# Mutations of a minibinder against a DjlA N-terminal domain-containing protein

A histidine projects from one of the target's helices, offering a ring that can both pack against a binder and form hydrogen bonds with it. The target is a co-chaperone DjlA N-terminal domain-containing protein from a Deltaproteobacteria bacterium, and the design is a 66-residue minibinder. All structures and binding effects here come from computation, not measurement.

Target sequence: MRDARRIYELMVLTAWADGKVQAEEALAVHRIVAADPAFAQVGNKSEISRAIQKRISEKGLDASLREAASAIVEADRELAFRCCARVLSADGDLAVEDAQVLDALQELFGLSGEAVQRLMRDRNR

Starting binder: SYRARLEALKEAAEKAGLDKNEKVQTILSAVEDKLDENEEPEDEEDEKILVAYMRMLNKQLVEAAQ

Initially, binder helix 2 meets this histidine, H30, through S29, A30 and D33, and covers target L27 with T26 and I27. Helix 3 brings binder Y53 and M56 to the nonpolar patch of target A23, A26 and L27. Charged binder residues pair with target E24 and R50. Each mutant is made from and compared with the best design so far, called the working design.

## 1. E22→I

E22→I is expected to weaken the complex greatly. Binder E22, on helix 2, has no persistent target contact, and the mutant cannot be placed reliably on the target. The contacts do not explain this loss, and E22 stays.

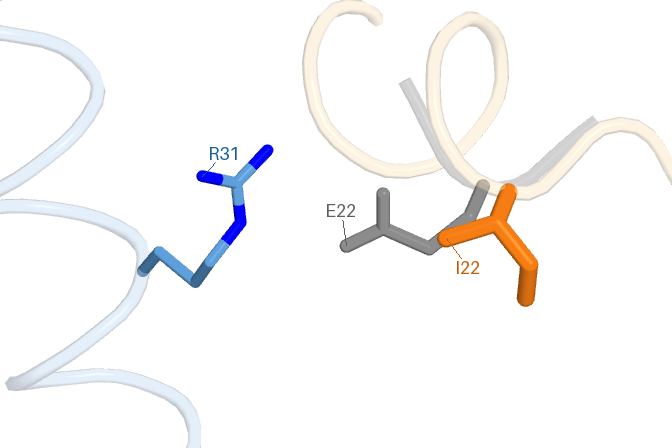
E22→I is overlaid on the earlier pose near target R31, with the old side chain gray, the new one orange and target residues blue. Dashes in these pictures mark polar contacts in a single prediction; the description keeps to bonds found in a majority of the models.

## 2. E37→W

Against the target, the E37→W form is predicted to perform far worse than the working design. Binder E37 hydrogen-bonds to the backbone of target K45 and S46 and to the S46 side chain. A carboxylate suits such a cluster of donors at the start of a helix. Tryptophan cannot accept these bonds, which probably explains why the mutant has no dependable binding mode.

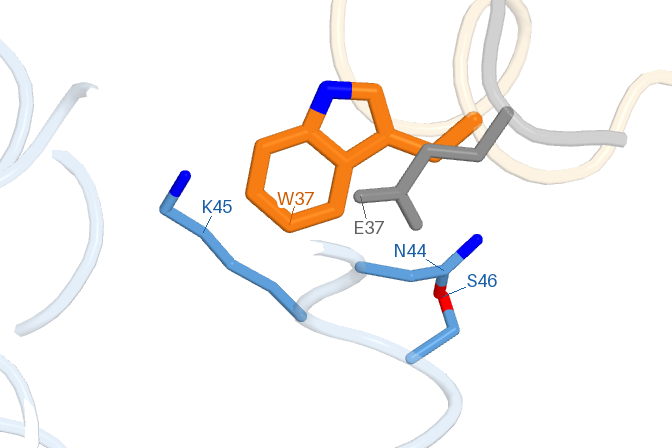
E37→W is overlaid on the earlier pose beside target N44, K45 and S46.

## 3. E45→N

The computed binding outcome for E45→N, relative to the working design, is a gain. Binder E45 lies against target W16. Asparagine keeps that contact and adds a hydrogen bond to target Q53, while binder Y53 gains one to the backbone of target A26. The shorter, neutral amide can both donate and accept, and appears to fit this spot better. N45 is carried forward.

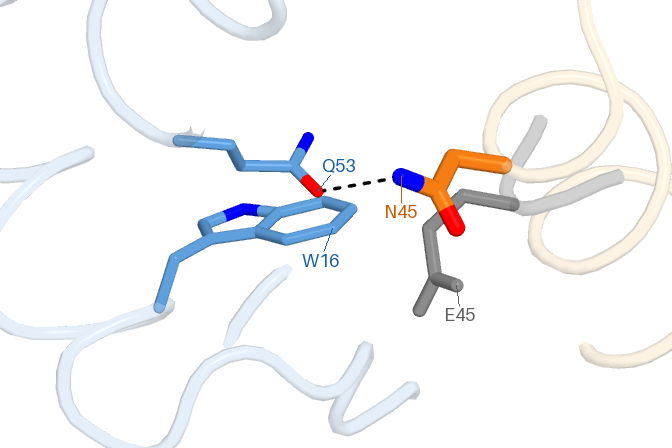
E45→N is shown with target W16 and Q53.

## 4. D33→A

With the working design as the baseline, D33→A sharply lowers predicted affinity. Binder D33 rests against target H30, whereas the alanine mutant has no well-defined placement. Shortening the side chain may deprive the histidine of both packing and a favorable polar neighbor, so D33 remains.

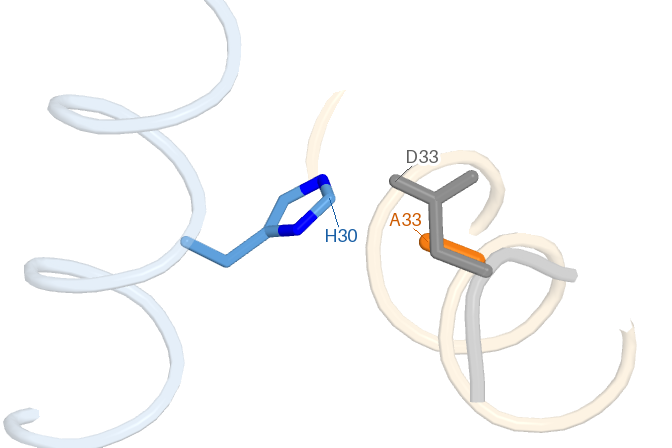
D33→A is overlaid on the earlier pose next to target H30.

## 5. D46→L

With D46→L installed, the design is expected to prove a far inferior binder. Binder D46, on helix 3, forms a salt bridge with target R50. Leucine cannot pair with that charge, a plausible reason why no convincing complex emerges.

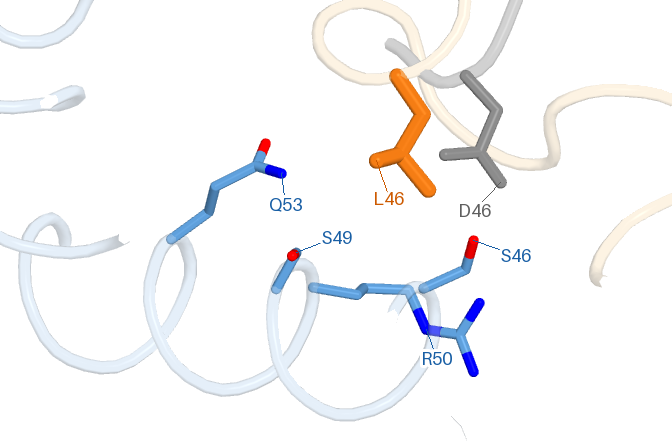
D46→L is shown with target S46, S49, R50 and Q53.

## 6. S29→A

S29→A is expected to weaken the complex severely. Binder S29 hydrogen-bonds to target H30, and the mutant's position on the target is uncertain. Because alanine lacks only the hydroxyl, the result suggests that this bond matters.

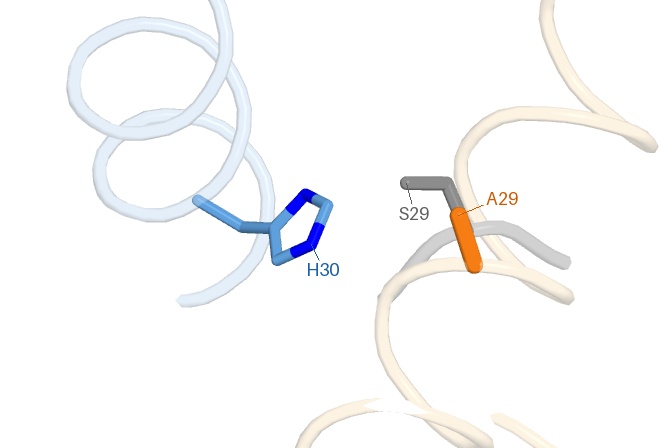
S29→A appears beside target H30.

## 7. K23→Y + I27→L + Y53→F

The K23→Y + I27→L + Y53→F form is modelled as binding far worse than the working design. Beforehand, binder K23 pairs with target E24, and binder I27 touches target L27. Binder Y53 lies over target A26 and L27 and bonds to the A26 backbone. The mutant, which has no reliable placement, gives up both a positive charge and the hydroxyl at position 53. Either could matter, but no single mutation can be blamed.

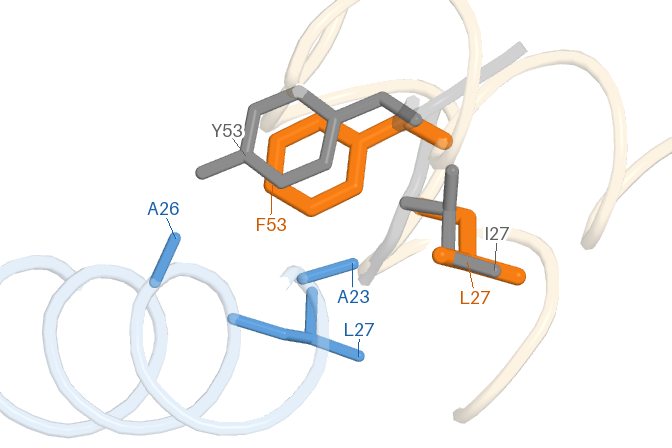
Y53→F and I27→L are shown with target A23, A26 and L27.

## 8. K23→V

For K23→V, the predicted outcome against the working design is a large loss, with no clear bound arrangement. Valine cannot reproduce the salt bridge from binder K23 to target E24. Its β-branched side chain is also less suited to a helix, so charge may be only part of the cause.

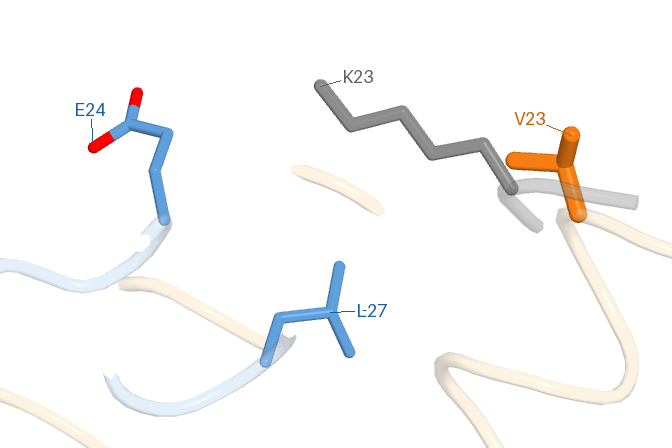
K23→V is shown near target E24 and L27.

## 9. A30→L + D46→E + I49→V

Relative to the working design, A30→L + D46→E + I49→V greatly lowers computed affinity. Binder A30 sits against target H30 and bonds to it through the backbone, D46 pairs with target R50, and I49 contacts target V21. The mutant cannot be positioned with confidence. Crowding at the histidine, a displaced carboxylate and reduced nonpolar packing are all possible, and this mutant does not separate them.

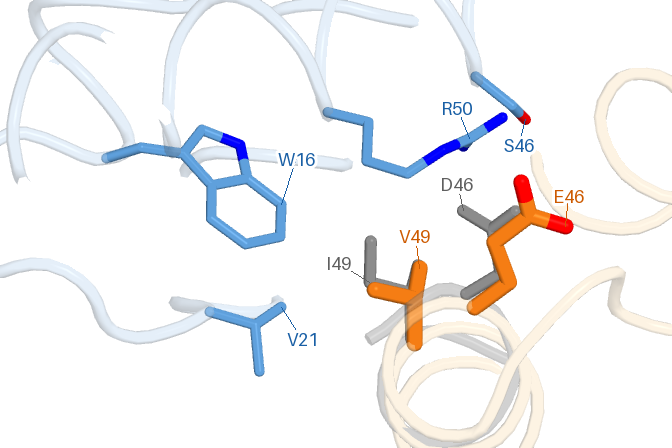
I49→V and D46→E are overlaid on the earlier pose with target W16, V21, S46 and R50.

## 10. A52→G

With A52→G installed, the design is predicted to be a superior binder. Alanine and glycine at binder position 52 both only graze target A23, but neighboring binder Y53 now packs against that residue. Removing the methyl group may let helix 3 settle closer. The gain comes despite the loss of the salt bridge from binder K23 to target E24, so that pairing seems dispensable here. G52 joins N45 in the working design.

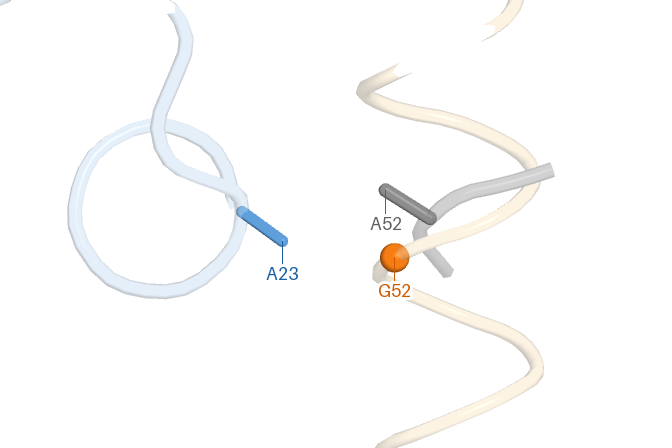
A52→G appears beside target A23.

## 11. E22→V

E22→V is expected to weaken the complex greatly. In the current working design, binder E22 forms a salt bridge with target R31, while the valine mutant has no trustworthy placement. Isoleucine fares as poorly when there is no such bridge to lose, so a shared cause may be a nonpolar, β-branched residue near the start of helix 2.

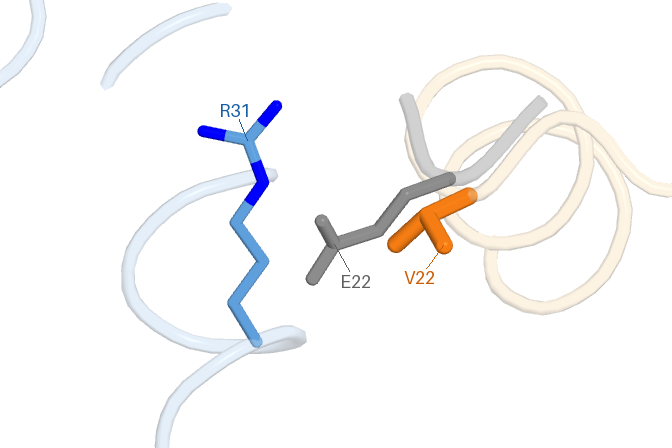
E22→V is shown with target R31.

## 12. G52→Y

Against the target, the G52→Y form is predicted to perform far worse than the working design. Binder G52 just brushes target A23, and with tyrosine the bound geometry is unresolved. Together with the advantage of glycine over alanine, this suggests that there is little room for a side chain.

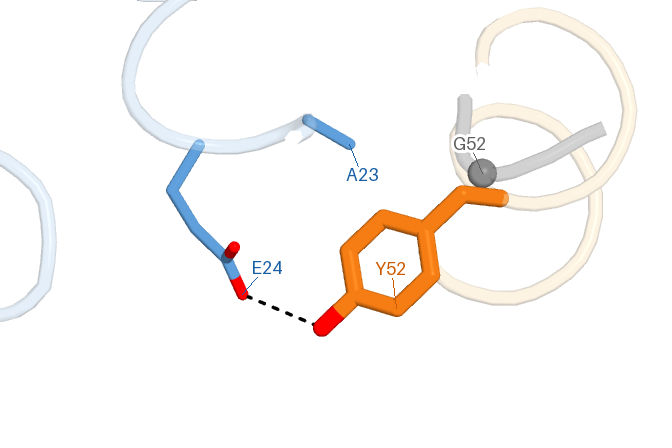
G52→Y is shown near target A23 and E24.

## 13. K23→R + I27→L + Q60→E

The computed binding outcome for K23→R + I27→L + Q60→E is a gain over the working design. Binder K23 has no lasting contact at this stage, whereas arginine restores the salt bridge to target E24, though it also approaches the like charge of target R31. Binder L27 packs against target L27, as isoleucine does, and neither residue at binder position 60 makes a steady contact. The restored bridge is a plausible contributor, but the gain belongs to the set, and all three mutations are carried forward.

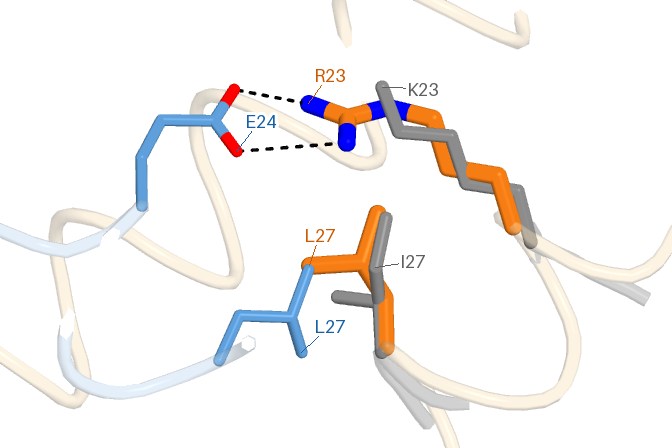
I27→L and K23→R are shown with target E24 and L27.

## 14. D46→L

With the updated working design as the baseline, D46→L again sharply lowers predicted affinity. Binder D46 now hydrogen-bonds to target S46, while leucine only skims target S46 and R50. Binder E42 also loses its salt bridge to R50, and new packing between binder N45 and target Q53 does not compensate. Aspartate appears to support a local polar network.

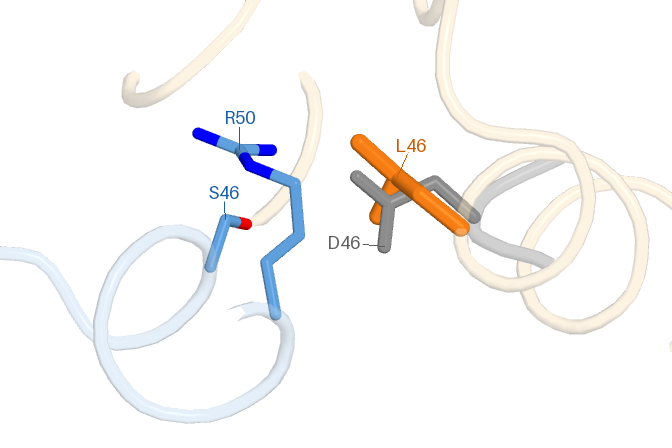
D46→L appears with target S46 and R50.

## 15. R23→A

With R23→A installed, the design is expected to prove an inferior binder. Alanine makes no regular target contact, removing both the salt bridge to target E24 and the close approach to target R31. This single change suggests that arginine's attraction outweighs its repulsion, and R23 stays.

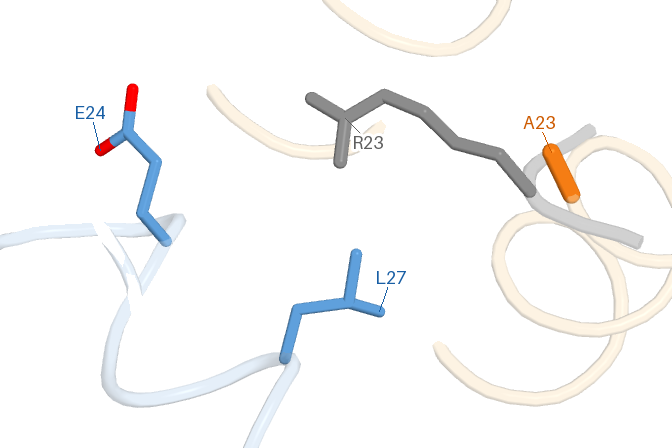
R23→A is shown near target E24 and L27.

## 16. D19→E + E44→P + D46→L

D19→E + E44→P + D46→L is expected to weaken the complex. Binder positions 19 and 44 have no sustained target contact before or after. Leucine at 46 reduces the hydrogen bond with target S46 to a glancing touch. Once more, binder E42 loses target R50 as binder N45 gains packing against target Q53. The loss is smaller than with D46→L alone, a difference the contacts do not explain.

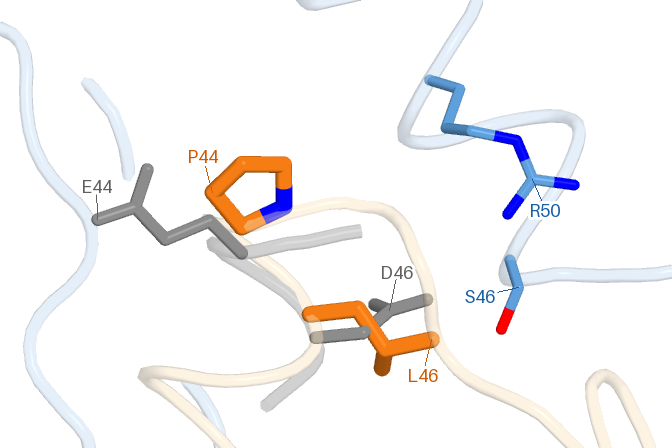
D46→L and E44→P are shown with target S46 and R50.

## 17. L27→Y

The L27→Y form is modelled as binding far worse than the working design. Binder L27 meets target L27 in a leucine-to-leucine contact, and the tyrosine mutant has no credible bound position. The larger ring probably overfills a space that accepts leucine or isoleucine.

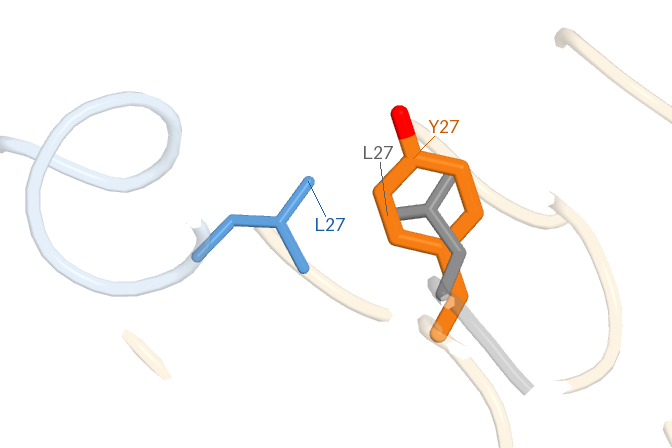
Binder mutation L27→Y appears beside target L27.

## 18. R23→N + S29→K + Y53→L

Compared with the working design, the predicted outcome for R23→N + S29→K + Y53→L is a large loss. Binder R23 pairs with target E24, S29 bonds to target H30, and Y53 spans target A23, A26 and L27 while bonding to the A26 backbone. The mutant alters all three sites and cannot be placed reliably, so the share of each mutation is unknown.

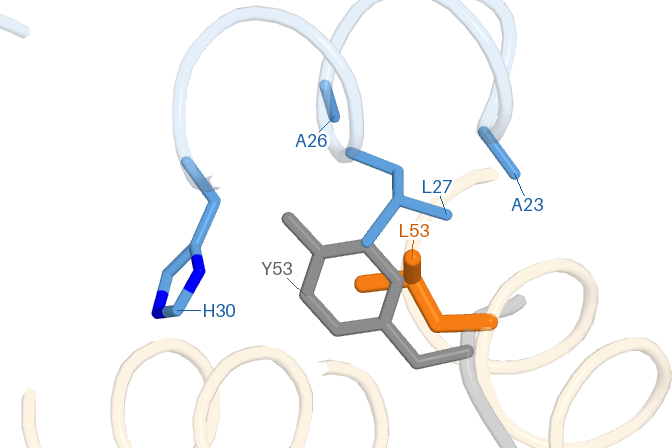
Y53→L is shown with target A23, A26, L27 and H30.

## Final design and target preferences

The best design is mutant 13, which carries K23→R + I27→L + E45→N + A52→G + Q60→E. It is predicted to bind far better than the starting design, and its interface is modelled with confidence.

Final binder: SYRARLEALKEAAEKAGLDKNERVQTLLSAVEDKLDENEEPEDENDEKILVGYMRMLNKELVEAAQ

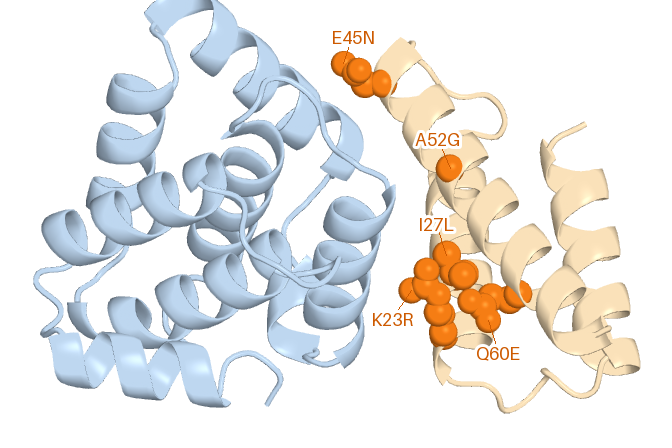
The final complex shows the target in pale blue and the binder in pale orange, with side chains that differ from the start as orange spheres.

Around target H30, the predictions favor a serine hydroxyl at binder position 29 and aspartate at 33. A small residue at 30 fits the model, although that position is never varied alone. Over the nonpolar surface of target V21, A23, A26 and L27, they favor an aliphatic residue at binder 27 and glycine at 52. Binder T26, I49, Y53 and M56 complete this face, with Y53 adding a hydrogen bond to the target backbone, but their individual contributions are not isolated.

At the polar margins, the predictions favor arginine at binder 23 for target E24, glutamate at 37 for target K45 and S46, and asparagine at 45 for target W16 and Q53. Aspartate at binder 46, alongside E42, suits target S46 and R50. They disfavor bulky rings at binder 27, 37 and 52, β-branched nonpolar residues at 22 and 23, leucine at 46, and trimming 23, 29 or 33 to alanine.